The target was a TfoX/Sxy family protein from an unclassified Xanthomonas.

Target sequence: MSTTKLRNIGPKSAAWLRQVGVRTQQDLEAAGAVGAFVKVKRAGFKPSLNLLYSLEGALSGCHWQG

Starting antibody Fv: VH: QVQLQESGPGLVKPSETLSLTCTVSGGSISSSLTFWGWIRQPPGKGLEWIGSILNNILPSYNPSLKSRVTISVDTSKNQFSLKMNSMTAADTAVYYCARVNPKRRSPGSSKFYILFDYWGQGTLVTVSS VL: QSALTQPPSVSGAPGQRVAISCTGSSADIVISYGVHWYQQLPRTAPKLLIYGNNKRPSGVPDRFSGSQSGTSASLVITGLQPEDEADYFCQSADDTDLISVFGTGTKVTVL

Predicted complex (target, then binder):
Amino acid sequence: MSTTKLRNIGPKSAAWLRQVGVRTQQDLEAAGAVGAFVKVKRAGFKPSLNLLYSLEGALSGCHWQG
Amino acid sequence: QVQLQESGPGLVKPSETLSLTCTVSGGSISSSLTFWGWIRQPPGKGLEWIGSILNNILPSYNPSLKSRVTISVDTSKNQFSLKMNSMTAADTAVYYCARVNPKRRSPGSSKFYILFDYWGQGTLVTVSS
Amino acid sequence: QSALTQPPSVSGAPGQRVAISCTGSSADIVISYGVHWYQQLPRTAPKLLIYGNNKRPSGVPDRFSGSQSGTSASLVITGLQPEDEADYFCQSADDTDLISVFGTGTKVTVL
Repeated sequence: MSTTKLRNIGPKSAAWLRQVGVRTQQDLEAAGAVGAFVKVKRAGFKPSLNLLYSLEGALSGCHWQG
Repeated sequence: QVQLQESGPGLVKPSETLSLTCTVSGGSISSSLTFWGWIRQPPGKGLEWIGSILNNILPSYNPSLKSRVTISVDTSKNQFSLKMNSMTAADTAVYYCARVNPKRRSPGSSKFYILFDYWGQGTLVTVSS
Repeated sequence: QSALTQPPSVSGAPGQRVAISCTGSSADIVISYGVHWYQQLPRTAPKLLIYGNNKRPSGVPDRFSGSQSGTSASLVITGLQPEDEADYFCQSADDTDLISVFGTGTKVTVL
């Protein structure tokens, strides 16, 4: 079983995601971009929409140039 | 062109629940980065944002209304809905559905403008016995 | 949540300049995220007129302009025309909690 680090996610956002159980690409695929974003919000962090767009980019396999 | 159309009853009795539906055409409601919202306007008065939602999972509600409002999405019908409990005469208003369009403040910016770029025509809801 | 404050009405003759203010009760939350303006013609839905303080969507005449400084934003209409007679609303929202706030509305009358 292999795990893949989250692509194009900055260290601050990655730290928030780890705290809610989203550590790897496989974790993100299971939660989905909106699901992972909601977990971060529910934990009391204040993520902006930029995190949501970055998570969607990480799932699509495309560059997250916006 | 994206188009939005409200539907639902024009008359609701006090204490009952309002249920409205917005049908989206000319585009998919399942767009992963677009929000869908409800705004109301009492006759002769200003606009009040009720709430917005993405993918049935990420709602945002006006704090003054949050305790009695639910917004949901039905992707199979390309629709989203508003339920508002415990209606009173003060809730008499034209209800609009709208598309919430986040726009980056500049190319590459991590900040967004949050605005309403398409609106339905509105539907009058009167709360009366 | 507090509404953004606008004057209830302004008026001008055809060809004149009118300005509409939009003032937040708190400078750091609502106004700092950019102000958007909507035109609502009689018996119609609002229509986006200006966004991000000063950007015009396609089809909006250049006689409409906007700015923001501190807790206040302004919509300016130059060369006022009879068809500009409408209600105008400002709006702002942050991109974190996604809460939107509309202004109290301004009726523009063309004399």

All structures and effects on binding were computed, not measured.

The first mutant carried heavy F35V (numbering each chain sequentially), at a CDR-H1 position where the phenylalanine rested against target Leu49. The mutation was predicted to be neutral, and the starting design remained the parent. Valine made no lasting contact, and CDR-H2 rearranged its packing: heavy Leu54 moved from target Val34 to Leu52, heavy Asn55 took up Val34, and heavy Ile57 left Val38. These adjustments may have offset the missing ring.

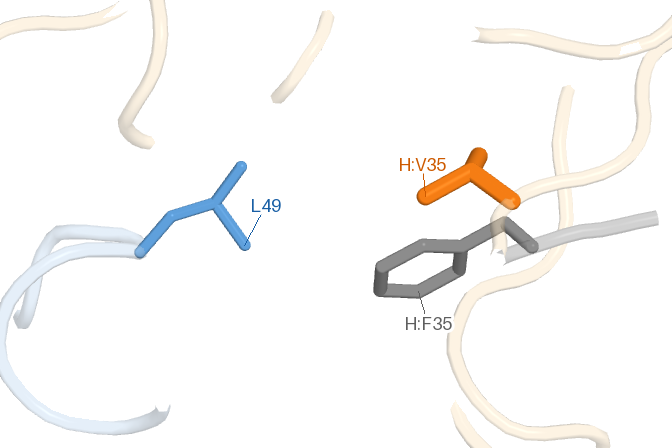
Heavy F35V beside target Leu49, with the old side chain in gray, the new one in orange and the target in blue. In every panel, a dashed line is a polar contact in that particular model; the description keeps to bonds found in a majority of the models.

Light T96V replaced a CDR-L3 threonine that lay against target Lys46. This mutant outperformed the parent in silico and took its place. Valine kept the Lys46 contact, added packing against target Ser48, and formed a backbone hydrogen bond to target Lys41. Exchanging a hydroxyl for a methyl preserves the branched shape, so the less polar side chain probably let the loop settle more snugly.

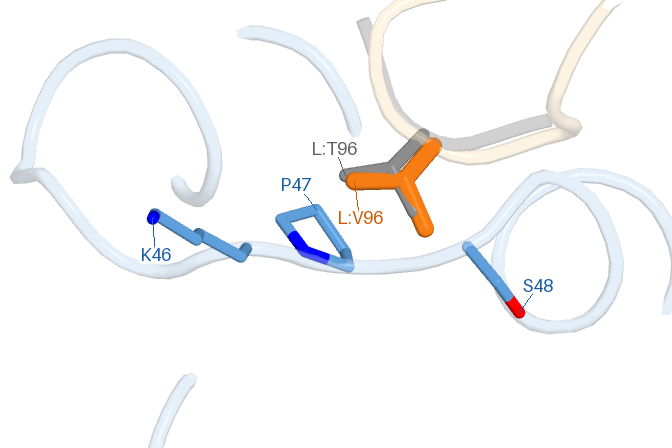
Light T96V with target Lys46, Pro47 and Ser48.

Heavy I57Q and heavy S110T came together. Ile57, in CDR-H2, had touched target Val34 and Val38, while Ser110, in CDR-H3, had touched target Asn50. The predicted effect was positive, and both mutations were carried forward. Gln57 retained only Val34, and Thr110 stayed on Asn50. Neither gained a partner, so the contacts did not explain the improvement, and neither mutation could be credited alone.

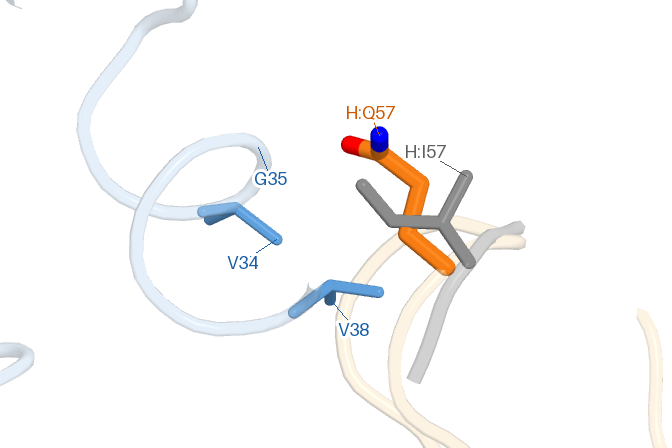
Heavy I57Q with target Val34, Gly35 and Val38.

Heavy L33Y enlarged a CDR-H1 leucine that sat among target Leu52, Tyr53 and Glu56 and made a backbone hydrogen bond to Tyr53. The mutant was expected to bind about as well as the parent and was not kept. Tyrosine preserved the hydrogen bond and the packing with Tyr53 and Glu56, but gave up Leu52 and reached target Trp64, apparently an even trade.

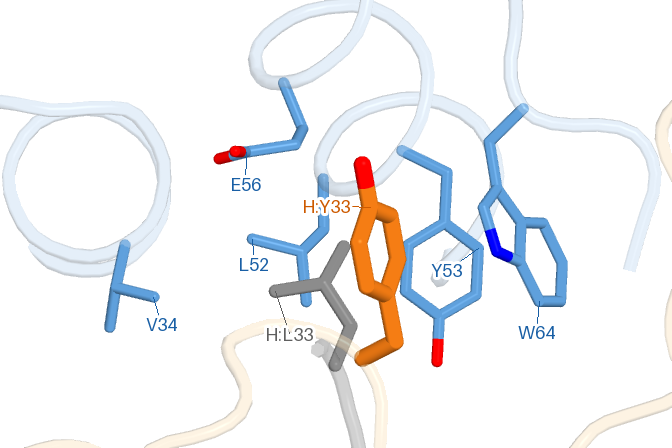
Heavy L33Y with target Val34, Leu52, Tyr53, Glu56 and Trp64.

In CDR-H3, heavy F112A removed a ring that spanned target Leu49, Asn50 and Tyr53. This was predicted to be deleterious, so the phenylalanine stayed. Alanine reached only Tyr53. Target Asn50 also lost its hydrogen bond from heavy Arg104 and its contact with heavy Thr110, although Arg104 now leaned on Tyr53 and heavy Ile114 on Leu49. The ring likely both covered this helical surface and held its neighbors in place around Asn50.

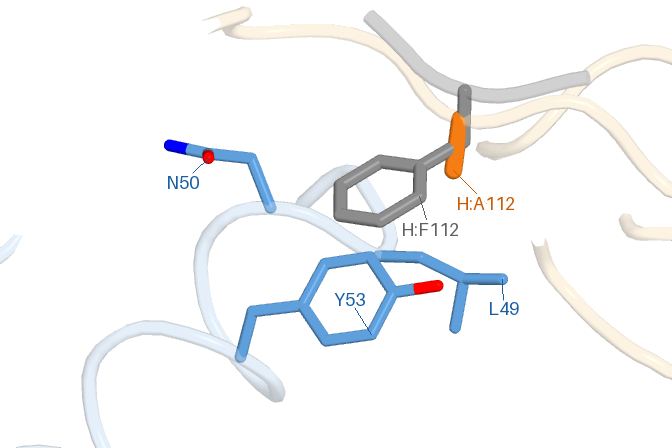
Heavy F112A with target Leu49, Asn50 and Tyr53.

Elsewhere in that loop, heavy P102N replaced a proline that contacted target Leu49. The mutant was expected to be a stronger binder and became the parent. Asparagine packed against both Leu49 and Tyr53 and hydrogen-bonded to the tyrosine. Nearby, heavy Phe35 gained target Leu52, and heavy Ile114 gained Leu49. A short amide plausibly suited Tyr53, which offers a polar group as well as a ring, and releasing proline's backbone constraint may also have contributed.

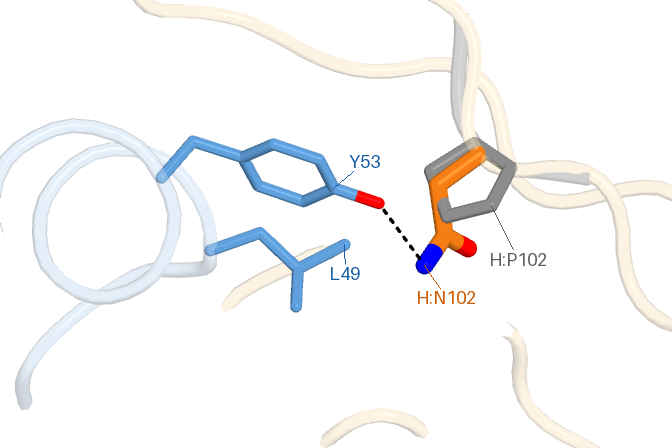
Heavy P102N with target Leu49 and Tyr53.

The next mutant combined heavy L58R with light D95Q. Leu58, in CDR-H2, nestled against target Phe37, Val38 and Lys41, while Asp95, in CDR-L3, touched target Leu49 and shared a backbone-to-backbone hydrogen bond with it. The pair was predicted to be strongly harmful and was discarded. The mutant could not be placed reliably on the target, leaving no new contacts to read. Arginine may have been a poor match for a hydrophobic patch flanked by target Lys41 and Arg42, but the glutamine could also have disturbed CDR-L3.

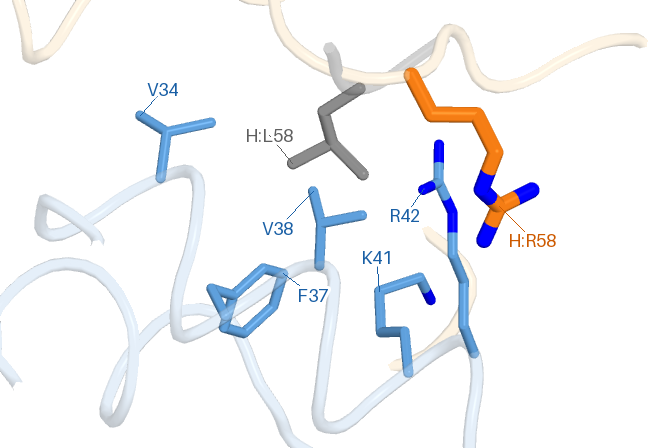
Heavy L58R, superimposed on the parent's pose, with target Val34, Phe37, Val38, Lys41 and Arg42.

Heavy S32I altered a CDR-H1 serine that had hydrogen-bonded to target Glu56 in the starting design but had no stable partner in the current parent. Its predicted effect was neutral, and the serine was retained. Isoleucine lay against Glu56, and heavy Arg104 picked up target Gln65 and Gly66. Packing against a charged side chain and the end of the target sequence presumably offered little.

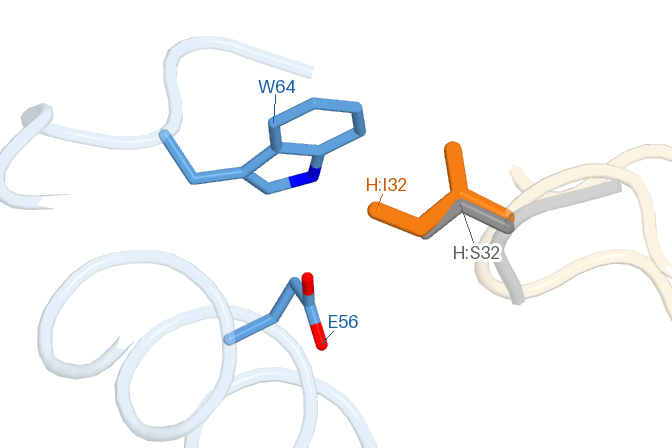
Heavy S32I with target Glu56 and Trp64.

Light S32D put a negative charge in CDR-L1, where the serine made no persistent contact with the target. The mutant matched the parent in silico and was set aside. Aspartate found no partner either, and was probably too distant for its charge to matter.

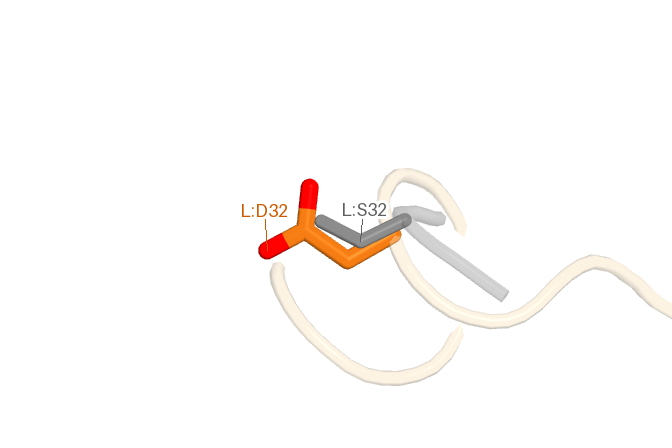
Light S32D, with no target residue near enough to draw.

Heavy L58M was then paired with heavy N102G, changing the leucine on target Phe37, Val38 and Lys41 and the asparagine that touched target Leu49 and hydrogen-bonded to Tyr53. This mutant was expected to be a much weaker binder, and the parent stood. Methionine kept the leucine's partners, whereas glycine only grazed Tyr53. Heavy Ile114 and light Asp95 also lost their packing against Leu49. That pattern pointed toward the glycine, although a cost from the methionine could not be excluded.

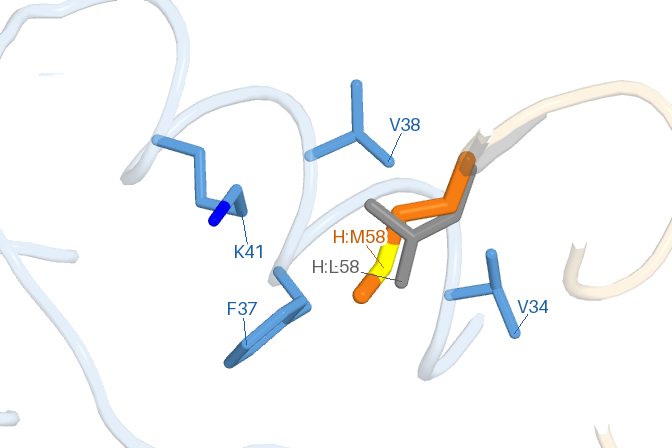
Heavy L58M with target Val34, Phe37, Val38 and Lys41.

Light I29N exchanged a CDR-L1 isoleucine, which did not steadily engage the target, for a polar residue. It was predicted to be harmless but brought no gain and was not adopted. Asparagine likewise stayed clear of the target, consistent with this position lying outside the interface.

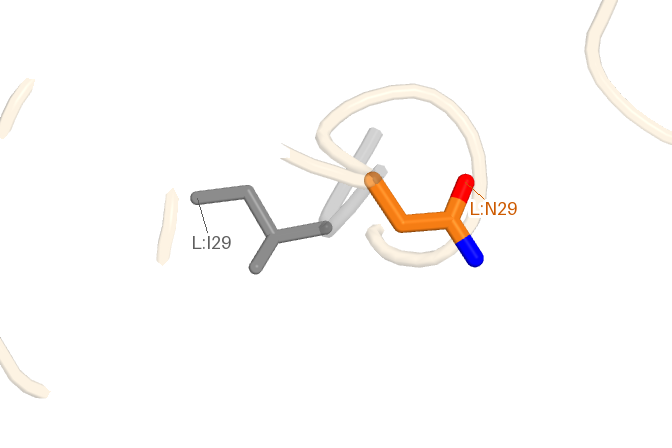
Light I29N, with no target residue within drawing range.

Heavy N102L substituted a similarly sized hydrophobic residue for the asparagine that packed against target Leu49 and Tyr53 and hydrogen-bonded to the latter. The mutant underperformed by a wide margin in silico, so Asn102 remained. Leucine touched the same target residues but could not supply the side-chain hydrogen bond. Since proline and glycine had also lacked that bond, the polar interaction with Tyr53 seemed the best explanation for the preference for asparagine.

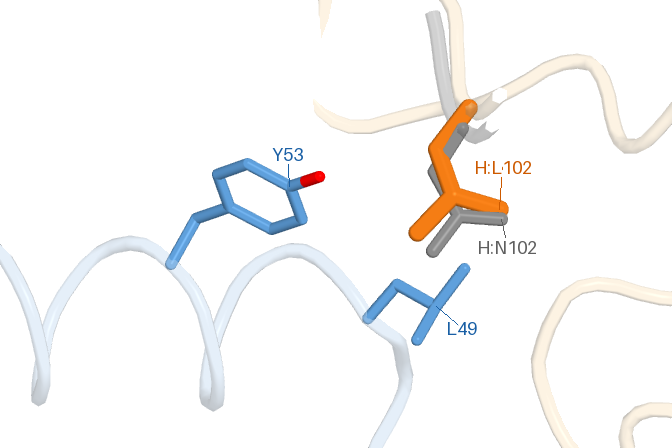
Heavy N102L with target Leu49 and Tyr53.

Heavy S31A took the hydroxyl from a CDR-H1 serine with no regular target partner. The predicted effect was negligible, and the parent was unchanged. Alanine had no partner either, suggesting that the interface did not depend on this hydroxyl.

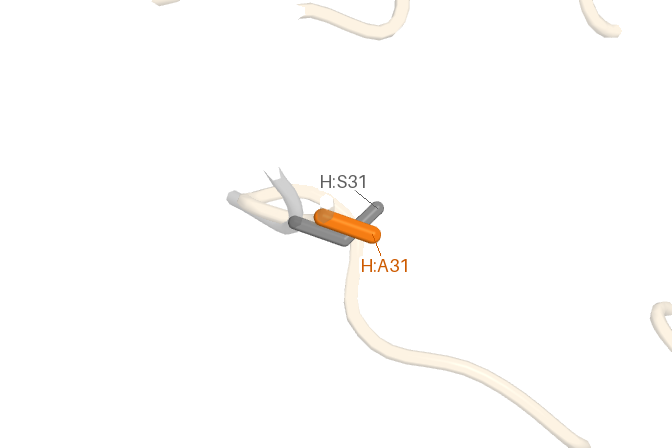
Heavy S31A, with no target residue close enough to show.

Heavy N101R introduced a long, positive side chain in CDR-H3, in place of an asparagine that made no sustained target contact. The mutation was predicted to be neutral and was left behind. Despite its length, and despite sitting next to heavy Asn102, arginine did not engage the target, perhaps because this position faced away from it.

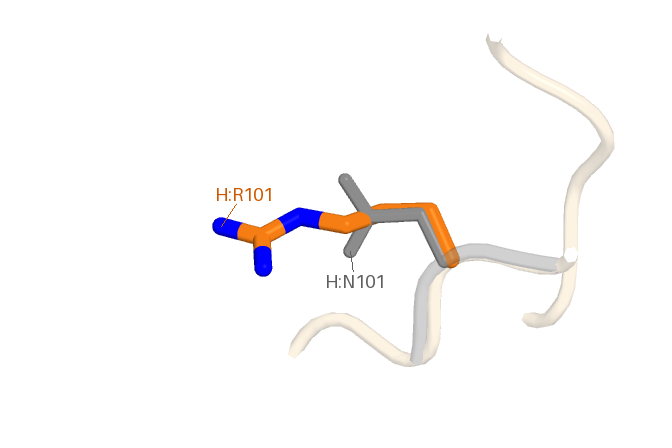
Heavy N101R, with no target residue near enough to appear.

Heavy T110K changed the CDR-H3 threonine resting on target Asn50. The mutant performed on a par with the parent in silico, and threonine was kept. Lysine touched Asn50 just as serine and threonine had, so this contact appeared to tolerate quite different side chains.

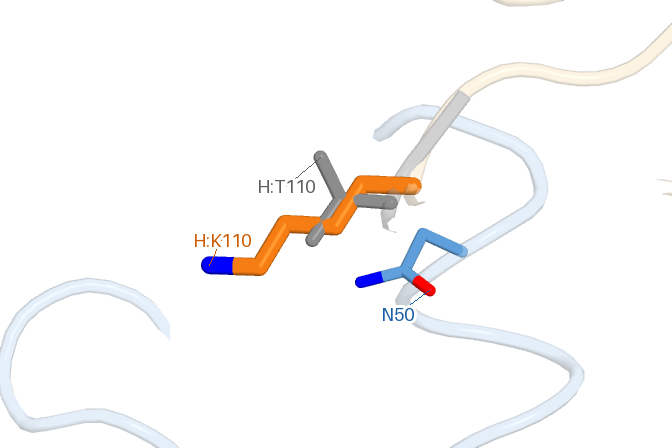
Heavy T110K with target Asn50.

The best design therefore carried light T96V together with heavy I57Q, P102N and S110T. It was expected to be a far stronger binder than the starting antibody, and its interface was predicted with moderate confidence.

Final design: VH: QVQLQESGPGLVKPSETLSLTCTVSGGSISSSLTFWGWIRQPPGKGLEWIGSILNNQLPSYNPSLKSRVTISVDTSKNQFSLKMNSMTAADTAVYYCARVNNKRRSPGSTKFYILFDYWGQGTLVTVSS VL: QSALTQPPSVSGAPGQRVAISCTGSSADIVISYGVHWYQQLPRTAPKLLIYGNNKRPSGVPDRFSGSQSGTSASLVITGLQPEDEADYFCQSADDVDLISVFGTGTKVTVL

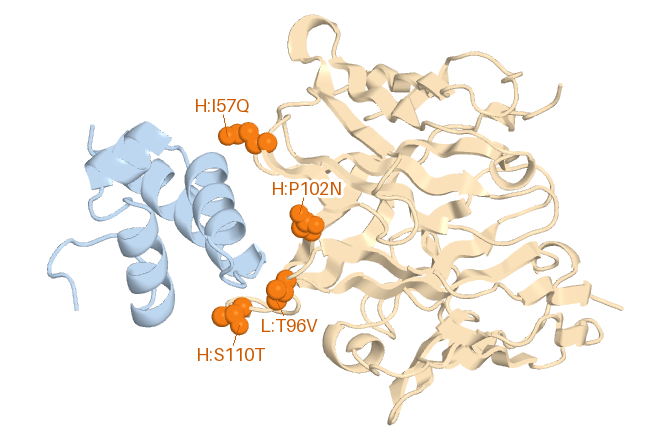
The final complex, with the target in pale blue, the binder in pale orange and the side chains that differ from the start as orange spheres.

Overall, the predictions favored a binder that covered target Leu49, Asn50, Leu52 and Tyr53 with hydrophobic packing and well-placed hydrogen bonds. The clearest preferences were for asparagine at heavy 102, bonding to Tyr53, for a large ring at heavy 112, and for valine over threonine at light 96, beside target Lys46 and Ser48. Heavy Leu33, Phe35 and Ile114 and light Leu98 completed the hydrophobic cover, while heavy Arg104 bonded to target Asn50 and the backbone of light Asp95 to that of Leu49. On the neighboring target patch of Val34, Phe37, Val38 and Lys41, the favored design used heavy Leu54, Gln57 and Leu58, although the glutamine's predicted benefit was seen only together with heavy Thr110.

The predictions argued against trimming heavy Phe112 to alanine or replacing heavy Asn102 with a side chain unable to hydrogen-bond. They also suggested caution at heavy Leu58 and light Asp95, though neither was mutated alone. The substitutions tried at heavy 31, 32, 33, 35 and 101 and at light 29 and 32, like lysine at heavy 110, were tolerated but offered no predicted gain.